Q: How can a nanobody grip a protein surface where greasy side chains, exposed backbone and charged groups lie close together? The target is a polymerase nucleotidyl transferase domain-containing protein from Methanosarcinales, possibly just one domain of it.

Target: MIDKTAIRDKVVRRFLAEKMDIIVSKFNSEKLTLFGSHAWGTPTDESDIDLIIVSDVFNGQKFTGRMAQFLKEVWFSEHIDAICYTPEEFDRKKRENDTVNKAAKNGISII

Starting nanobody: QVQLQESGGGLVQAGGSLRLSCAASGRTDDVNVMGWFRQAPGKEREFVAAVFLIFDITYNADSVKGRFTISRDNAKNTVSLQMNSLKPEDTAVYYCAAAERLSWKAEQYQYWGQGTQVTVSS

A: It has to bury nonpolar surface without stranding polar groups away from water. Every structure and outcome here is predicted, not measured. All changes are in the binder, and numbering runs sequentially along each chain rather than by an antibody scheme.

Q: What happens with serine in place of Thr28 and histidine in place of Leu102?

A: The mutant comes out far behind the start in the prediction, with no reliable pose. Thr28 in CDR1 only grazes target Met1, whereas Leu102 in CDR3 makes a backbone-to-backbone hydrogen bond with target Ile110. Polar histidine may suit that spot poorly, but neither change is tested alone.

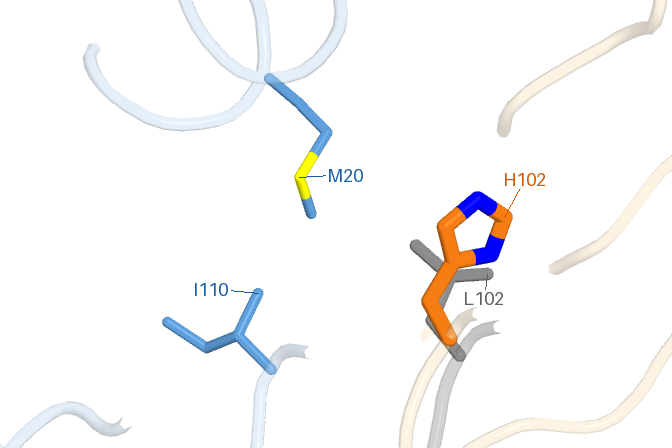
Histidine in place of Leu102 near target Met20 and Ile110, with the old side chain gray, the new orange and target residues blue. Each close-up shows one of several predicted models, with close polar atoms joined by dashes; the text follows the consensus of the predictions, so the two can differ.

Q: And tyrosine in place of Phe55, with valine in place of Ile57, both in CDR2?

A: Predicted affinity is higher, making this the running best. Tyr55 keeps phenylalanine's contacts with target Val12, Leu16 and Ile108 and its backbone hydrogen bond to Arg13, trading Leu34 for packing against Arg13. Val57 still covers target Arg13 and Ala17 and adds Leu16. An aromatic ring beside a compact aliphatic group seems to suit this helix face, though either change could supply the gain.

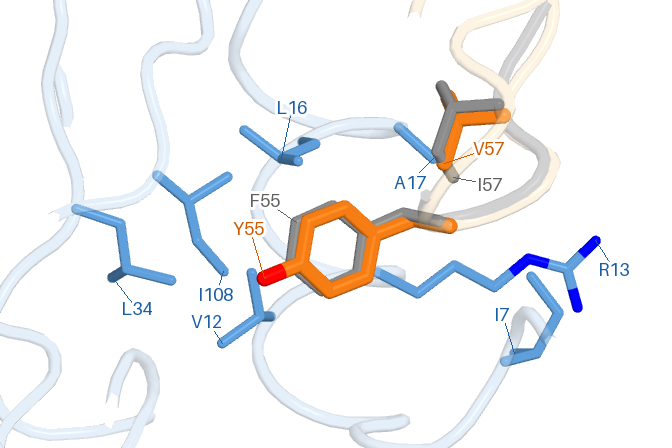
Tyrosine in place of Phe55 and valine in place of Ile57, near target Val12, Arg13, Leu16 and Ala17.

Q: Building on that, what about lysine in place of Tyr59 and tryptophan in place of Arg101?

A: The calculation strongly disfavors the pair and cannot place the binder confidently. Tyr59 in CDR2 lies against target Met20 and hydrogen-bonds to the Leu16 backbone; Arg101 in CDR3 rests on target Ser109 and Ile111. Lysine lacks the hydroxyl-bearing ring, and rigid tryptophan may follow the strand less easily than arginine.

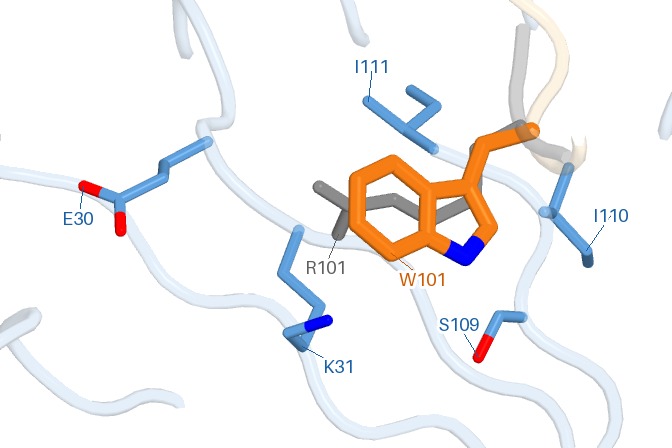
Tryptophan in place of Arg101, overlaid on the earlier pose near target Ser109 and Ile111.

Q: How does glutamine in place of Phe52 fare with leucine in place of Tyr59?

A: The modelled interaction gets much weaker. Phe52 in CDR2 presses against target Ile110, which glutamine only brushes. Leu59 meets target Val24 instead of Met20 and loses the bond to Leu16. Binder Asp56 gains a salt bridge to target Arg13 while framework Lys65 loses one to target Asp21, suggesting that the interface slips.

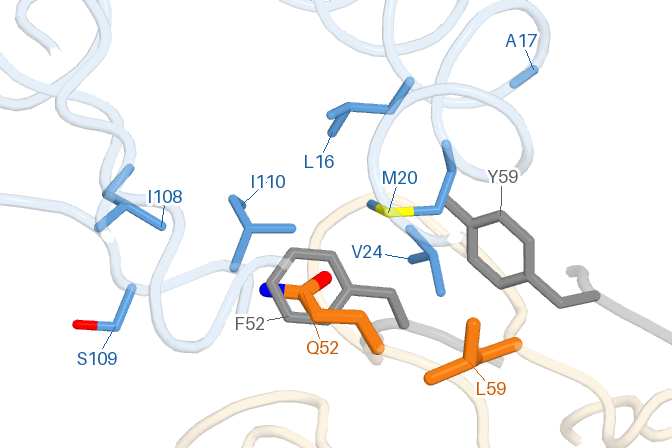
Glutamine in place of Phe52 and leucine in place of Tyr59, near target Met20, Val24 and Ile110.

Q: What of alanine in place of Tyr55 and lysine in place of Leu102?

A: Predicted affinity is far lower, and the pose is uncertain. Alanine cannot fill the ring's space among target Val12, Leu16 and Ile108, and lysine brings charge to where leucine meets target Ile110. Either could undermine hydrophobic burial.

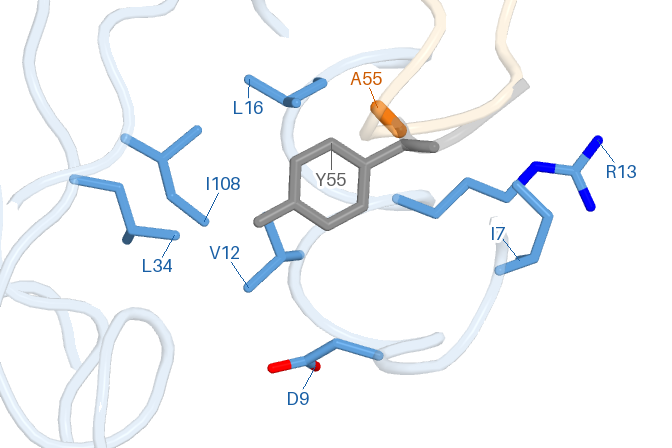
Alanine in place of Tyr55, overlaid on the earlier pose near target Val12, Leu16 and Ile108.

Q: Suppose the mutant has aspartate in place of Leu53 and tyrosine in place of Leu102?

A: That is predicted to be very damaging, leaving no dependable complex. Leu53 in CDR2 leans on target Ile2 and Lys4. Aspartate might attract that lysine but sacrifices nonpolar surface, while tyrosine may crowd the backbone pairing with target Ile110.

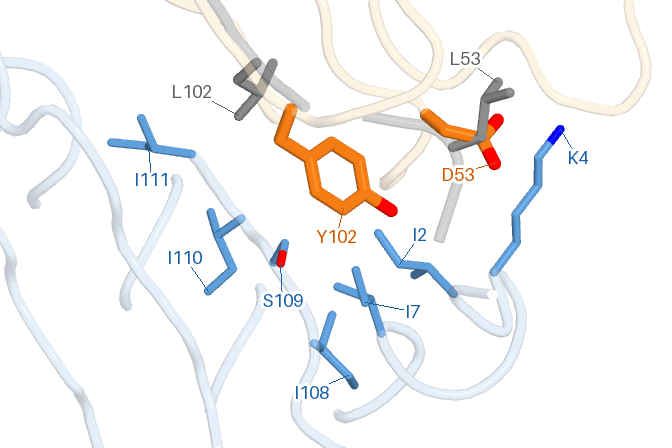
Aspartate in place of Leu53 and tyrosine in place of Leu102, near target Ile2, Lys4 and Ile110.

Q: And aspartate in place of Phe52, with valine in place of Leu102?

A: This falls far behind in the prediction, without a settled pose. Both original side chains touch target Ile110. Valine stays hydrophobic, whereas a carboxylate is costly to bury, so aspartate is the likelier cause, though the pair cannot establish that.

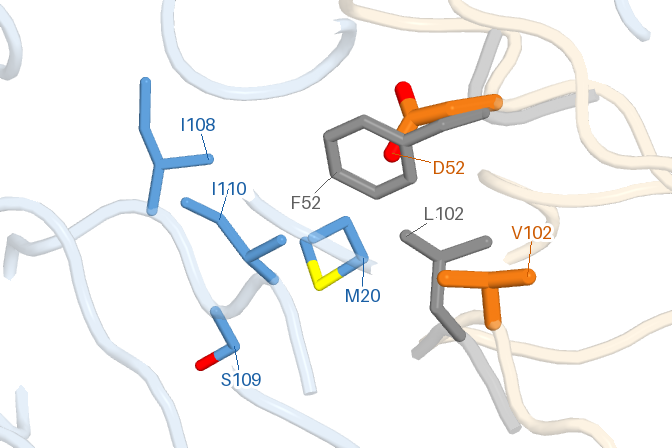
Aspartate in place of Phe52 and valine in place of Leu102, overlaid on the earlier pose near target Met20 and Ile110.

Q: What comes of valine in place of Leu53 and threonine in place of Asp56?

A: Predicted affinity drops sharply, and no clear binding mode emerges. Valine may fall short of target Ile2 and Lys4. Asp56 has a backbone hydrogen bond with target Arg13, and since both replacements branch near the main chain, they could distort CDR2.

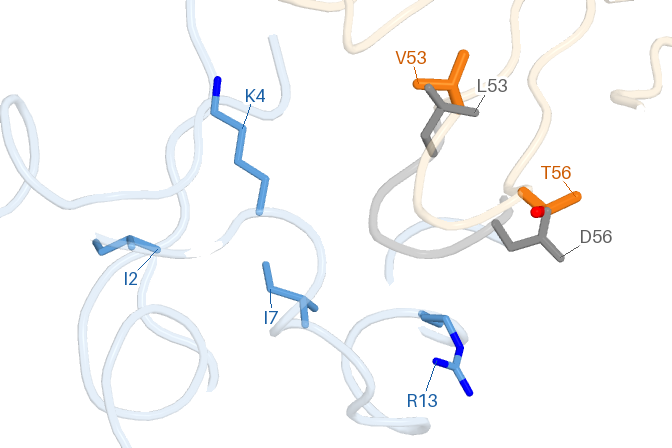
Valine in place of Leu53 and threonine in place of Asp56, near target Ile2, Lys4 and Arg13.

Q: How about tyrosine in place of Val57 and asparagine in place of Tyr59?

A: The mutant is heavily disfavored by the calculation, with no trustworthy placement. Tyrosine may be too large for valine's seat on target Arg13, Leu16 and Ala17. Asparagine is probably too short to both cover target Met20 and reach the Leu16 backbone.

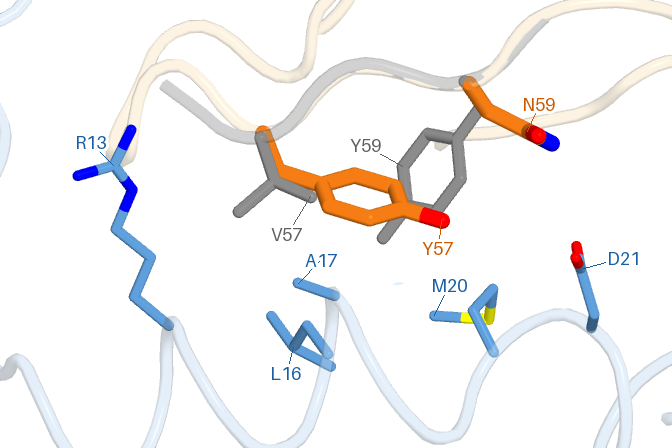
Tyrosine in place of Val57 and asparagine in place of Tyr59, overlaid on the earlier pose near target Leu16, Ala17 and Met20.

Q: And tryptophan in place of Val57, with methionine in place of Trp104?

A: The modelled interaction is far weaker and its geometry unresolved. Again a big ring at binder position 57 may crowd the helix. Methionine also removes the flat CDR3 surface lying over target Met20 and Val24.

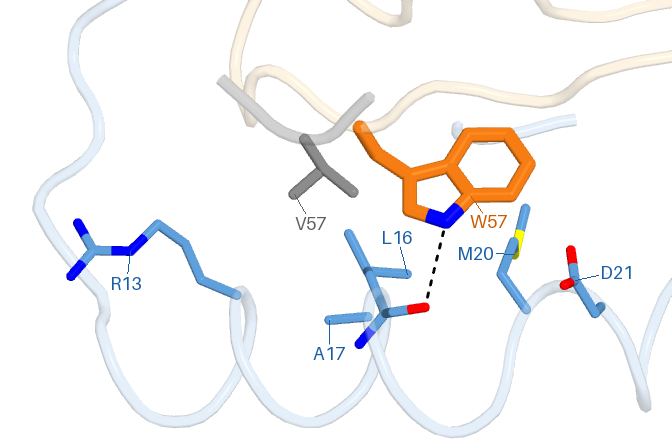
Tryptophan in place of Val57, near target Arg13, Leu16 and Ala17.

Q: What does isoleucine in place of Tyr55 do alongside valine in place of Leu102?

A: Together they are predicted to be severely damaging, with no credible pose. Both are hydrophobic, so greasiness alone seems insufficient. Isoleucine may fail to span target Val12, Leu16 and Ile108 as a ring does; valine's effect beside target Ile110 cannot be separated here.

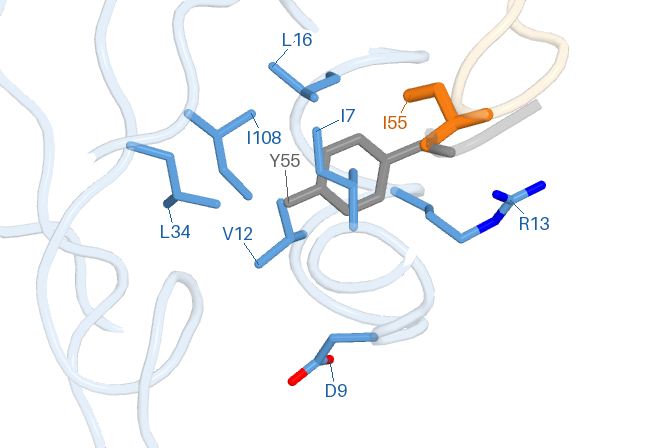
Isoleucine in place of Tyr55, near target Val12, Leu16 and Ile108.

Q: What about valine in place of Gly26 and tryptophan in place of Phe52?

A: The prediction puts this far behind and leaves its docking in doubt. Tryptophan may overfill the space against target Ile110. Gly26 has no consistent target contact, but its flexibility could matter to CDR1.

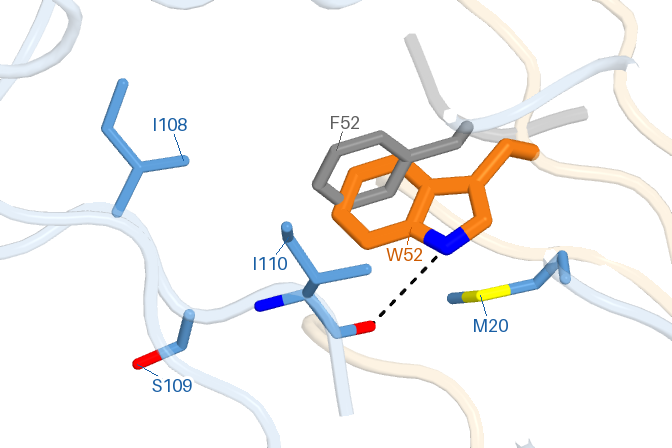
Tryptophan in place of Phe52, near target Ile108 and Ile110.

Q: And tyrosine in place of Ile54, with lysine in place of Asp56?

A: Predicted affinity is much lower, with no convincing arrangement. Ile54 in CDR2 only skims target Lys4, Ala6 and Ile108, so lost packing explains little. The ring may not fit, or lysine may repel target Arg13.

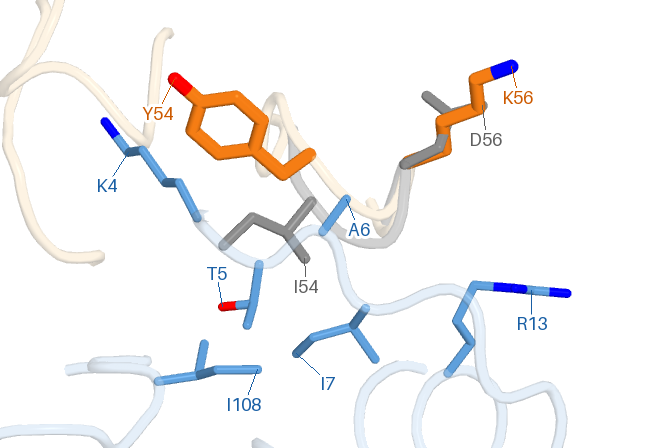
Tyrosine in place of Ile54 and lysine in place of Asp56, near target Ala6, Arg13 and Ile108.

Q: How do glutamate in place of Asp30 and phenylalanine in place of Ile54 compare with the running best?

A: They are strongly disfavored by the calculation, which finds no firm pose. Asp30 in CDR1 hardly reaches target Lys4, and Ile54 is similarly peripheral, so contacts do not explain the loss. Aromatic bulk at binder position 54 is a recurring suspect.

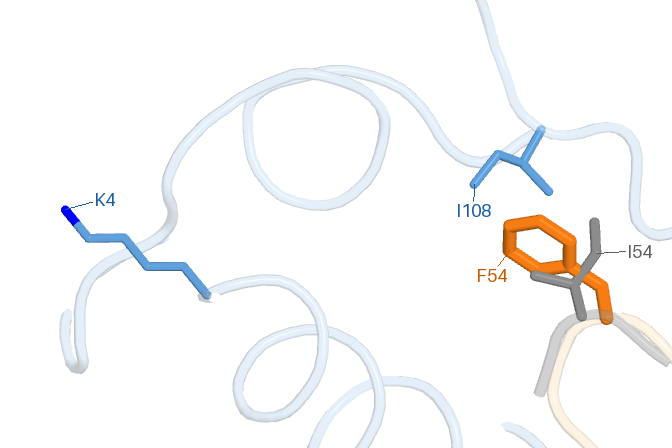
Phenylalanine in place of Ile54, near target Lys4 and Ile108.

Q: What happens with valine in place of Leu102 and phenylalanine in place of Trp104?

A: The modelled interaction gets stronger, and both changes join the running best. Val102 keeps the backbone bond to target Ile110 and now touches Met20, while Phe104 still covers target Met20 and Val24. Binder Tyr59 adds packing against target Leu16, and binder Arg101 gains target Ile110 and no longer sits near the like-charged Lys31. Smaller side chains may let CDR3 settle better. The earlier losses involving Val102 therefore probably reflect its partner changes.

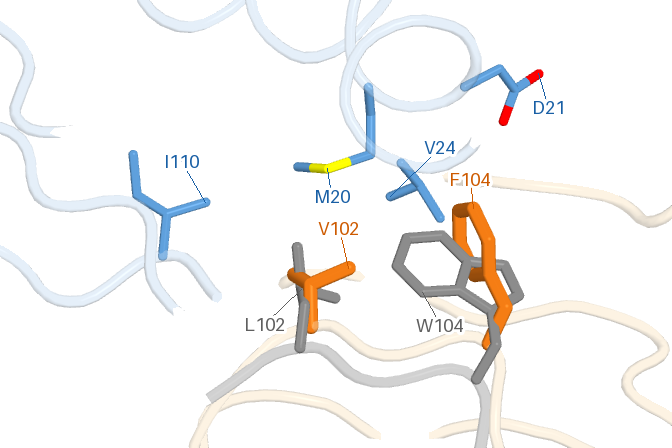
Valine in place of Leu102 and phenylalanine in place of Trp104, near target Met20, Val24 and Ile110.

Q: From there, what of aspartate in place of Tyr59 and serine in place of Arg101?

A: The mutant trails badly in the prediction and lacks a reliable orientation. Aspartate removes the ring from target Leu16 and Met20 and may repel Asp21. Serine is probably too short to reproduce arginine's contact along target Ser109 to Ile111.

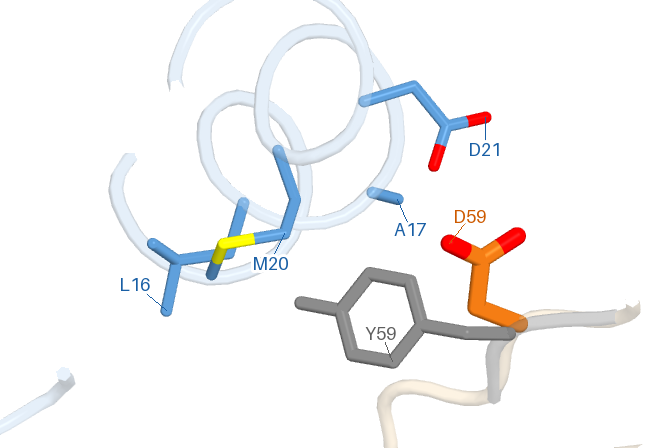
Aspartate in place of Tyr59, overlaid on the earlier pose near target Leu16, Met20 and Asp21.

Q: And tyrosine in place of Met34, with threonine in place of Asp56?

A: Predicted affinity falls steeply, and the complex is ill defined. Met34 in CDR1 makes no lasting target contact, and Asp56 now only grazes target Arg13, so contacts offer little explanation. An effect on loop shape is possible.

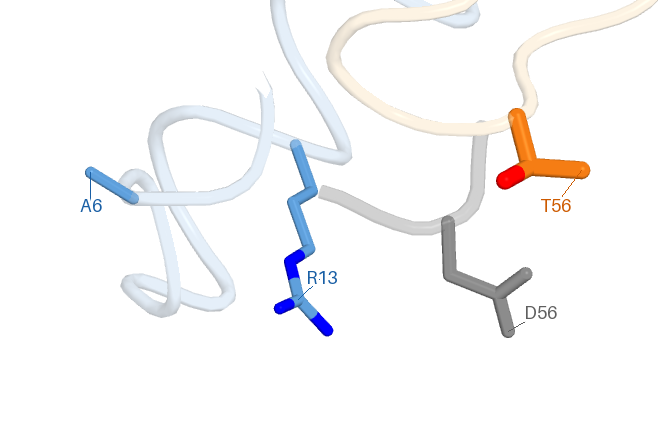
Threonine in place of Asp56, near target Ala6 and Arg13.

Q: What about valine in place of Met34 and leucine in place of Ile54?

A: This comes out ahead in the prediction and becomes the running best. Val34 still has no regular target contact, but Leu54 makes a backbone-to-backbone hydrogen bond with target Ile7, and binder Leu53 regains target Ile2. The starting design has both contacts too. Moving the side-chain branch outward may help CDR2 align, though Val34 could contribute indirectly.

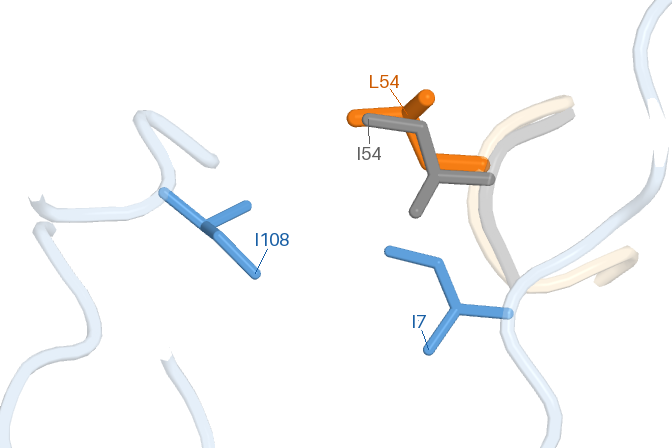
Leucine in place of Ile54, near target Ile7 and Ile108.

Q: And leucine in place of Tyr55, with glutamate in place of Lys105?

A: The pair is predicted to be highly damaging, with no secure pose. Leucine, like isoleucine, may not match the ring's fit among target Ile7, Val12, Leu16 and Ile108. In CDR3, glutamate reverses the charge and cannot donate lysine's hydrogen bond to target Asn28.

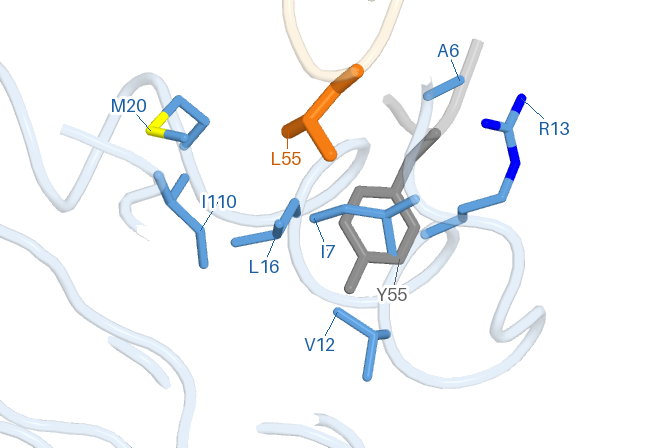
Leucine in place of Tyr55, near target Ile7, Val12 and Leu16.

Q: Which design is best overall?

A: The one carrying Val34, Leu54, Tyr55, Val57, Val102 and Phe104. It comes out far ahead of the start in the prediction, with a confidently modelled interface.

Final nanobody: QVQLQESGGGLVQAGGSLRLSCAASGRTDDVNVVGWFRQAPGKEREFVAAVFLLYDVTYNADSVKGRFTISRDNAKNTVSLQMNSLKPEDTAVYYCAAAERVSFKAEQYQYWGQGTQVTVSS

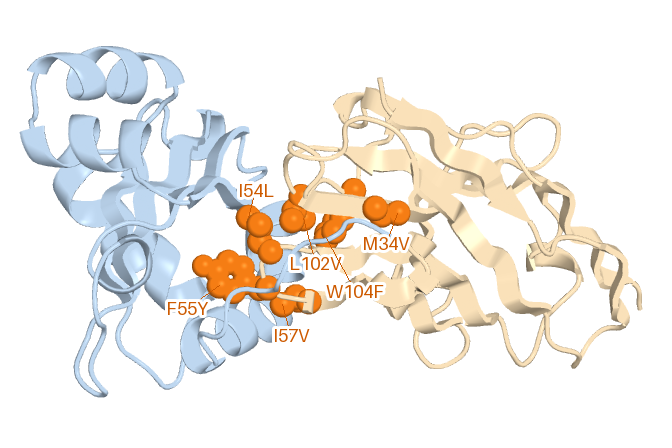
The whole final complex, with the target pale blue, the binder pale orange and side chains that differ from the start as orange spheres.

Q: So what does this target want from a binder?

A: The predictions favor closely sized hydrophobic groups, supported by backbone hydrogen bonds. In CDR2, that means phenylalanine at 52 against target Ile110, leucines at 53 and 54 along the target's N-terminal loop, an aromatic ring at 55, compact valine at 57, and tyrosine at 59 for both packing and hydrogen bonding. In CDR3, they favor arginine at 101 along the target strand, valine at 102 paired with target Ile110, and phenylalanine at 104 over target Met20 and Val24. Binder Asp56, Lys65 and Lys105 supply polar links to target Arg13, Asp21 and Asn28, respectively.

The calculation disfavors mutants that remove the rings at 52, 55 or 59, put new charges on hydrophobic contacts, or add aromatic bulk at 52, 54 or 57. Because every mutant carries two changes, each single-position preference remains an inference.